The site studied here, on the NIF system FeS cluster assembly NifU N-terminal domain-containing protein from Alphaproteobacteria, posed a problem of mixed chemistry. Arginines and lysines, with charged tips on long hydrocarbon stems, shared the surface with aspartates, cysteines and nonpolar helical residues. An antibody Fv had to accommodate them all.

Target sequence: MNDPLYQAEILELAKQGRSIGRLESPTVSARVDNPICGDRITVDLAITEDRITDVGAKVQGCALCQAAAAIIAIESIGTDVDQLTRVRDSVAAYLAGTTAEAALPWTRLANFAPVRDARSRHDCVLLPFKAAANAVATLETVNS

Starting Fv: VH: QITLKESGPTLVKPTQTLTLTCTFSGFSLDTDSGIVSWIRQPPGKALEWLASIAAYDLEDYNPSLKSRLTVTKDTSKNQVVLTMTNMDPVDTATYYCARLRRGSFDYWGQGTLVTVSS VL: DIQMTQSPSSLSTSVGDRVTITCRASQDITNELAWYQQKPGKAPKLLIYDATNLQSGVASRFSGSGSGTDFTFTISSLQPEDVATYFCQQGYTNVTTFGQGTKLEIK

The predicted pose of the binder on its target:
Amino acid sequence: MNDPLYQAEILELAKQGRSIGRLESPTVSARVDNPICGDRITVDLAITEDRITDVGAKVQGCALCQAAAAIIAIESIGTDVDQLTRVRDSVAAYLAGTTAEAALPWTRLANFAPVRDARSRHDCVLLPFKAAANAVATLETVNS
Amino acid sequence: QITLKESGPTLVKPTQTLTLTCTFSGFSLDTDSGIVSWIRQPPGKALEWLASIAAYDLEDYNPSLKSRLTVTKDTSKNQVVLTMTNMDPVDTATYYCARLRRGSFDYWGQGTLVTVSS
Amino acid sequence: DIQMTQSPSSLSTSVGDRVTITCRASQDITNELAWYQQKPGKAPKLLIYDATNLQSGVASRFSGSGSGTDFTFTISSLQPEDVATYFCQQGYTNVTTFGQGTKLEIK
């Protein structure tokens, strides 16, 4: 079936997301579970001088969740750690319909445009961004 | 009520291809983010994970066996099919299908013993 | 692959005794470890997930502890129906692996 949520770019990203491995020695990690559907995502971050140098993940969830993890792995390397919190908030606002596509920090996030009309899938897309932001929050705790 | 059941041949000759079917109920790969996995247990030995399949044919394979394994699904029948090529007597084992959820296998089929012998 | 090593390989003890089985991972797996019970000729049954969480419908005499590389499974008071093989499983990586098992018998 041709599901409008699962167009070719999303499915290719999901395949990449399934192949992301865990980091052996991450600087920080966070795990987030969706208590309703049982999805689980772990994000590992390697960080040097407040910049993300590597990303690991384990994704137990739908293809949207896997695509989101892949986008994080592709786009966040070389960025400062604070960007992940801003990305999480930007994706949440975009899916909720309160901001436009032009406000997205990464153009690949526009692949989630069909999800805006599928409210039940918002949590699937957000889960990896929540895990990444939580990992950054752990860094702040460890460094203080 | 969640159930899984394995079906297929119980005796296979060396070099033949094994095909096993897992029929499940009480959850869906497509609508419930379900993941079905194949796991085997040689007699008296540890369990070994073989493969998993999720929605949209997102598949994952044990790297040591990947060249011999294919997993597919038929969502209209709530079935997952494992194919394993070039069977050898060391592949004699009980084969299980199970549901993967939060990193653990919370529901298992009863298993089917597959013997590989001339 | 992450190797899971259980100890002991077999154990014989009395009804009412406290049983302890250990599992060691070859690397840090956080709390992503499960414990299973398998009776002869039967499929495994999930008892504990995420190292410490009791699966729904499992008796409260079963418990788990640990994180990182060292994990412990405990039966607080052994019952006759607990005769089985017990094994651990790491869910930390996509290539999930199992311990070799501990066969539990009653004297």

All structures and binding effects came from computation rather than measurement. Each candidate was compared with the reference, the best design up to that point. Residues are numbered sequentially along each chain.

## Candidate 1: heavy-chain A54G

Predicted affinity fell with heavy-chain A54G in CDR-H2, and the starting Fv remained the reference. The alanine had no stable target contact, and the variant could not be placed reliably, so contacts did not explain the loss. Glycine may have loosened the loop.

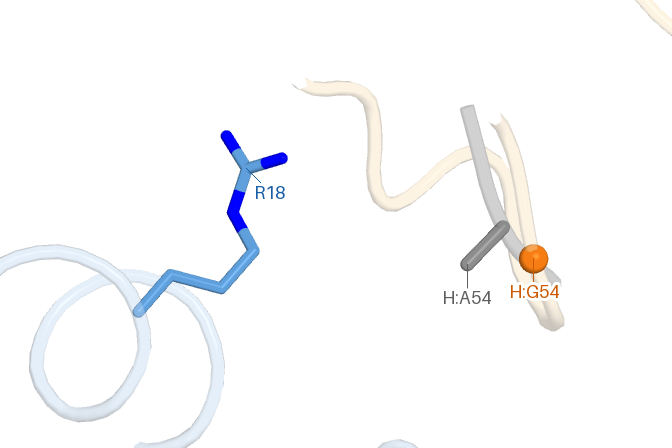
Heavy-chain A54G near target R18, with the old side chain in gray, the new one in orange and the target in blue. Only one of the repeated predictions is pictured each time, with dashes for its possible hydrogen bonds; the discussion ignores those that don't recur across predictions.

## Candidate 2: light-chain D50W

Light-chain D50W in CDR-L2 was computed to be strongly unfavorable. The aspartate had formed salt bridges with R31 and R40 on the target's strands, whereas the variant had no dependable binding geometry. Tryptophan cannot balance those charges, and its bulk may have added to the cost.

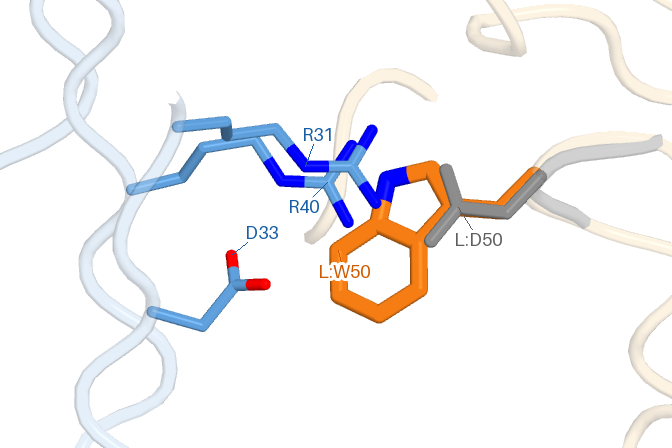
Light-chain D50W, overlaid on the reference pose, with target R31, D33 and R40.

## Candidate 3: light-chain E32R

With light-chain E32R in CDR-L1, predicted affinity fell sharply. The glutamate had paired with target R22 and R40. The new complex was too uncertain to interpret, but reversing the charge probably turned attraction into repulsion.

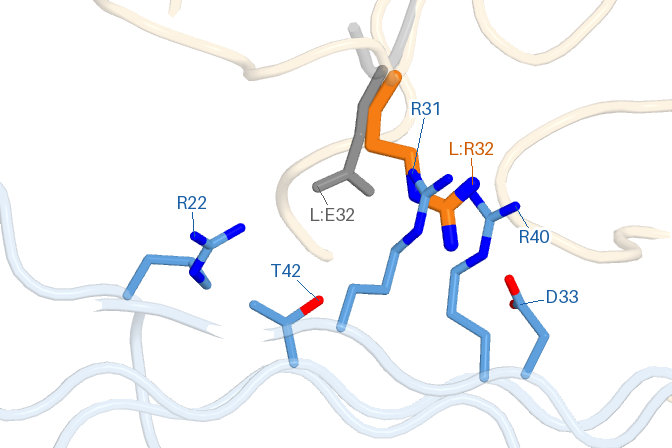
Light-chain E32R, overlaid on the reference pose, with target R22, R31, D33, R40 and T42.

## Candidate 4: heavy-chain L100Y

Predicted affinity rose with heavy-chain L100Y in CDR-H3, and this candidate became the reference. Leucine had only grazed target Q60. Tyrosine lay against both K58 and Q60 and hydrogen-bonded to K58, suggesting that a ring with a polar tip suited these long, polar side chains.

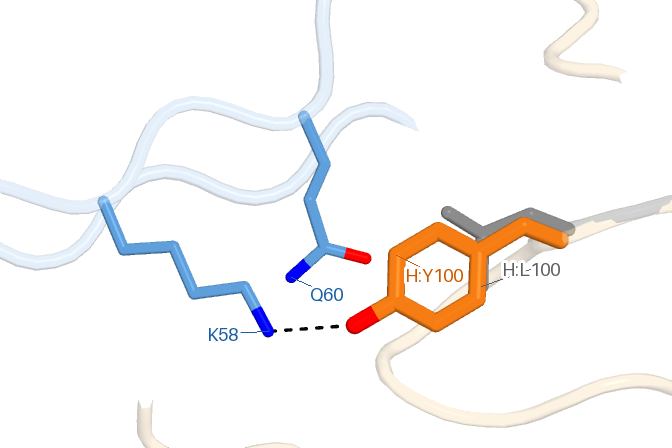
Heavy-chain L100Y with target K58 and Q60.

## Candidate 5: heavy-chain Y100E

Heavy-chain Y100E was computed to be unfavorable, so tyrosine stayed. Glutamate formed no salt bridge with target K58 and merely brushed Q60, giving up the ring's packing and hydrogen bond. Heavy-chain R102 also came close to the like-charged target R40. A complementary charge apparently could not substitute for fit.

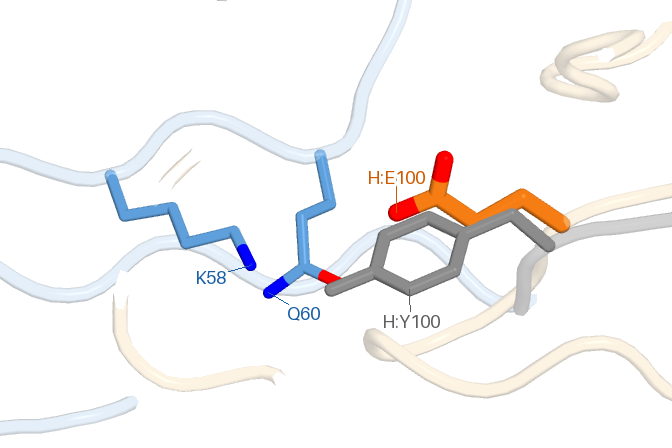
Heavy-chain Y100E with target K58 and Q60.

## Candidate 6: light-chain G91W

A large fall in predicted affinity followed light-chain G91W in CDR-L3. The glycine backbone had hydrogen-bonded to target K58, and no reliable pose emerged for the variant. So close an approach probably left no room for an indole ring.

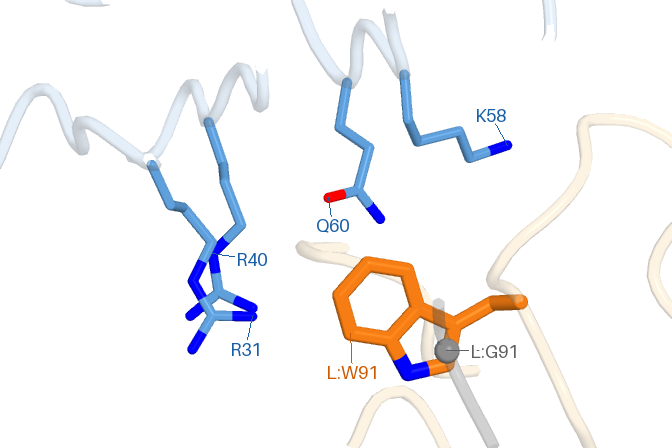
Light-chain G91W with target R31, R40, K58 and Q60.

## Candidate 7: light-chain N94I

Light-chain N94I in CDR-L3 lowered predicted affinity. Asparagine had hydrogen-bonded to the backbone of target R18. Isoleucine, whose side chain cannot do so, made only glancing contact with R18 and K58, seemingly too little to compensate.

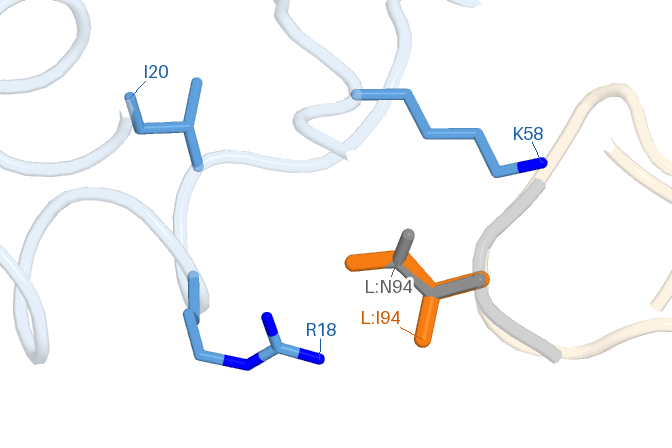
Light-chain N94I with target R18, I20 and K58.

## Candidate 8: heavy-chain D30K

Predicted affinity was essentially unchanged by heavy-chain D30K in CDR-H1, and the replacement was not kept. Neither residue engaged the target consistently, which probably explained why a charge reversal was tolerated.

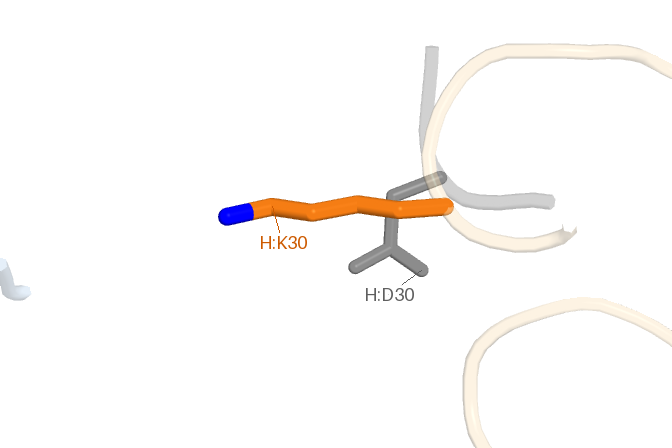
Heavy-chain D30K, with no target residue near enough to be drawn.

## Candidate 9: heavy-chain D32V

The CDR-H1 replacement heavy-chain D32V was computed to be unfavorable. Aspartate had shown no persistent contact, while valine packed against target C37, D39 and C62. The added packing did not account for the result, although covering the charged D39 with a nonpolar group may have carried a cost.

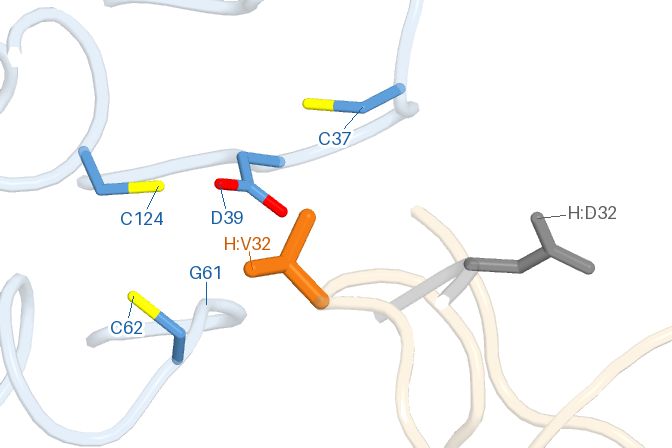
Heavy-chain D32V, with the earlier binder overlaid on the new pose, beside target C37, D39, G61, C62 and C124.

## Candidate 10: heavy-chain R102M

Heavy-chain R102M in CDR-H3 raised predicted affinity and joined L100Y in the reference. Methionine preserved the backbone hydrogen bonds to target R40 and Q60 and added packing against D33, P35, G38 and R40. Neighboring heavy-chain R101 gained a hydrogen bond to the target P35 backbone and contact with G38.

A flexible, neutral side chain probably fitted beside target R40 better than another positive charge. These gains appeared to outweigh a new approach between two acids, light-chain D50 and target D33.

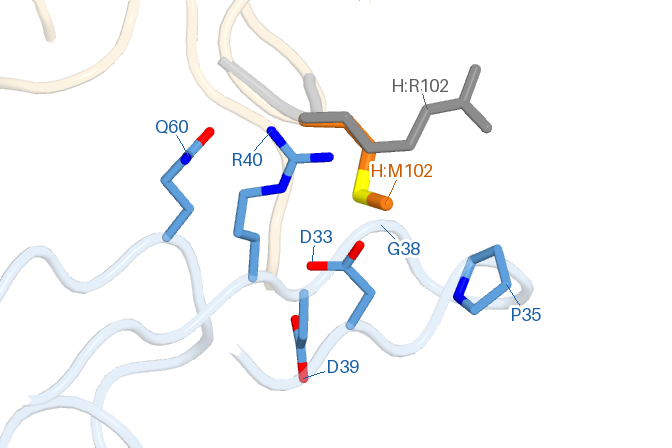
Heavy-chain R102M with target D33, P35, G38, D39, R40 and Q60.

## Candidate 11: heavy-chain S33W

Predicted affinity fell with heavy-chain S33W in CDR-H1. Serine had hydrogen-bonded to target D39, but tryptophan found no lasting partner. The salt bridge between light-chain E32 and target R22 also disappeared, suggesting that the large ring disturbed the wider interface.

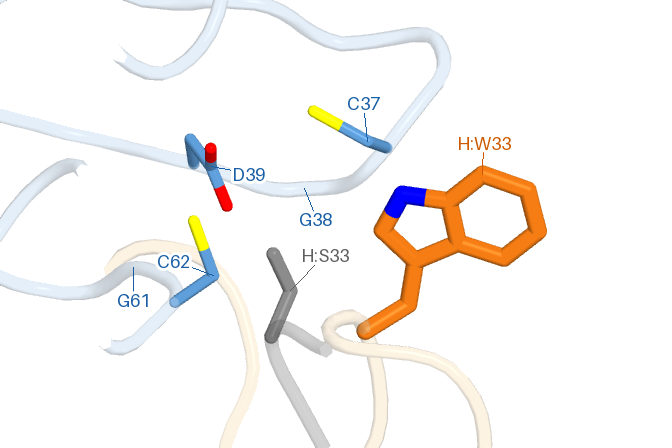
Heavy-chain S33W with target C37, G38, D39, G61 and C62.

## Candidate 12: heavy-chain D32L

Heavy-chain D32L reduced predicted affinity. Where aspartate had made no stable contact, leucine only skimmed target C37, D39, G61 and C62. As with valine, no lost contact explained the decline, though the acid may have offered longer-range attraction or better solvation.

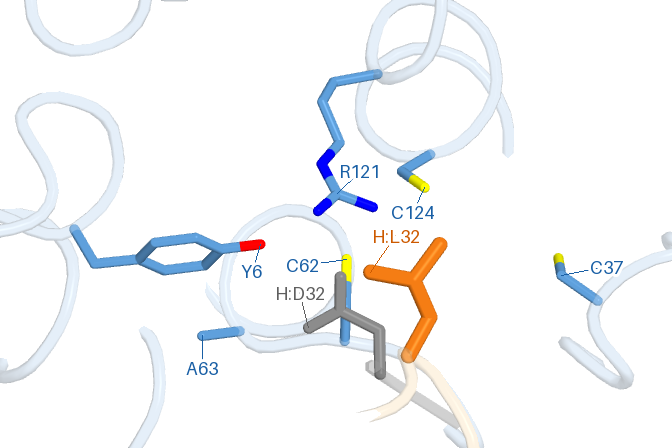
Heavy-chain D32L with target Y6, C37, C62, A63, R121 and C124.

## Candidate 13: light-chain T93V

Light-chain T93V in CDR-L3 was computed to be roughly neutral, and threonine was retained. The similarly shaped valine still rested against target R22. The backbone hydrogen bond to target K58 was lost, as was contact between heavy-chain M102 and target P35, at little apparent net cost.

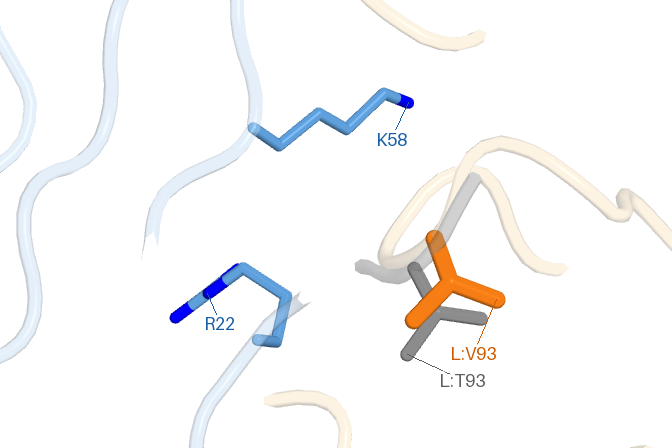
Light-chain T93V with target R22 and K58.

## Candidate 14: heavy-chain D32F

With heavy-chain D32F, predicted affinity fell. Neither side chain held a steady contact, so the interface offered no direct explanation. Three hydrophobic residues of different sizes had now been unfavorable here, pointing to lost charge or polarity as the likelier cause.

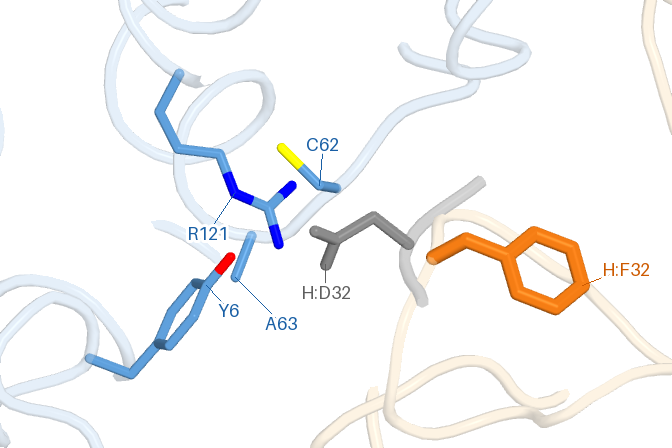
Heavy-chain D32F with target Y6, C62, A63 and R121.

## Candidate 15: heavy-chain S33Y

Heavy-chain S33Y was computed to be unfavorable. Tyrosine exchanged the hydrogen bond to target D39 for marginal contact with C37, and heavy-chain L58 lost its packing against target K15. Separation of light-chain D50 from target D33 did not make up for this. Together with the tryptophan result, this suggested a preference for a small polar residue.

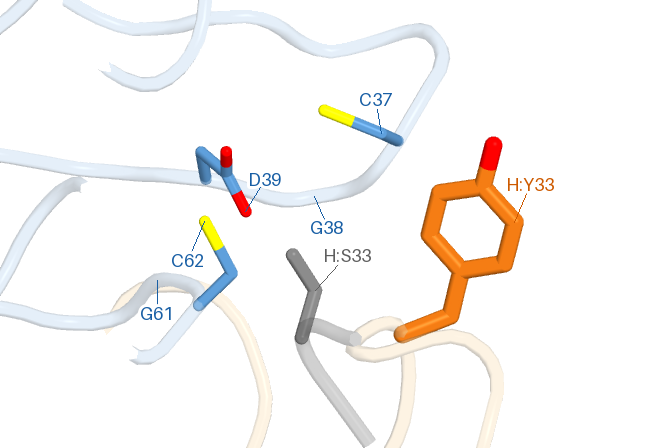
Heavy-chain S33Y with target C37, G38, D39, G61 and C62.

## Candidate 16: heavy-chain A54F

Predicted affinity rose with heavy-chain A54F, which entered the reference. Unlike alanine, phenylalanine reached target R18 and packed against it, while heavy-chain D60 gained a salt bridge to the same arginine. Aromatic rings pair well with arginine, and these gains apparently outweighed three losses: the hydrogen bond from heavy-chain S33 to target D39, that from light-chain N94 to the target R18 backbone, and the contact of heavy-chain R101 with target G38.

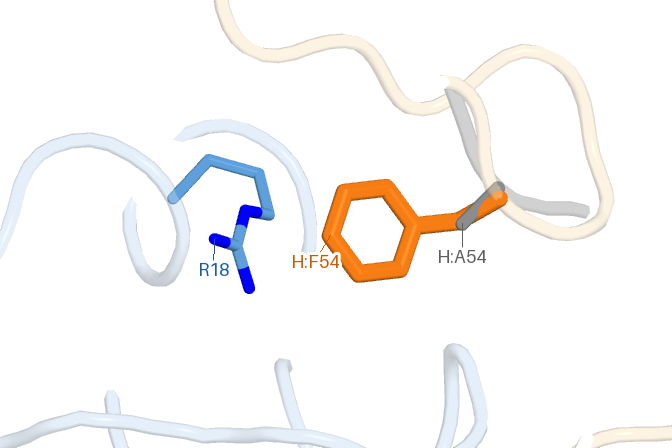
Heavy-chain A54F with target R18.

## The resulting design

The best design carried heavy-chain A54F/L100Y/R102M with an unchanged light chain. Its predicted affinity was far above that of the starting Fv, and its interface was modelled with confidence.

Final Fv: VH: QITLKESGPTLVKPTQTLTLTCTFSGFSLDTDSGIVSWIRQPPGKALEWLASIFAYDLEDYNPSLKSRLTVTKDTSKNQVVLTMTNMDPVDTATYYCARYRMGSFDYWGQGTLVTVSS VL: DIQMTQSPSSLSTSVGDRVTITCRASQDITNELAWYQQKPGKAPKLLIYDATNLQSGVASRFSGSGSGTDFTFTISSLQPEDVATYFCQQGYTNVTTFGQGTKLEIK

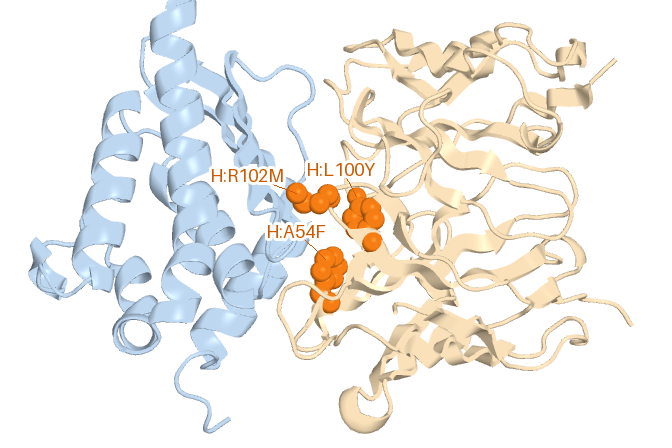
The final complex, with the target in pale blue, the binder in pale orange and the side chains of heavy-chain A54F/L100Y/R102M as orange spheres.

## What the predictions favored

On the light chain, the predictions favored acids at positions 32 and 50, facing the target's cluster of R22, R31 and R40, and glycine at 91, close to target K58. Light-chain N31 and Y92 added hydrogen bonds but were never varied. Asparagine was preferred to isoleucine at light-chain 94, although its hydrogen bond was absent from the final model.

On the heavy chain, they favored uncharged side chains that packed along the target's basic residues: phenylalanine at 54 against R18, tyrosine at 100 against K58 and methionine at 102 against R40. Heavy-chain Y56 and L58, both untested, covered the target's helical region, while the CDR-H3 backbone bonded to target R40 and Q60. Small polar residues were preferred at heavy-chain 32 and 33. In the final model, D32 formed a salt bridge with target R121 and touched C62, and S33 hydrogen-bonded to the target C37 backbone.

The predictions disfavored placing positive charge beside target R40, removing the light-chain acids that faced it, and putting large rings at light-chain 91 or heavy-chain 33. They also went against hydrophobic residues at heavy-chain 32, glycine at heavy-chain 54 and glutamate at heavy-chain 100.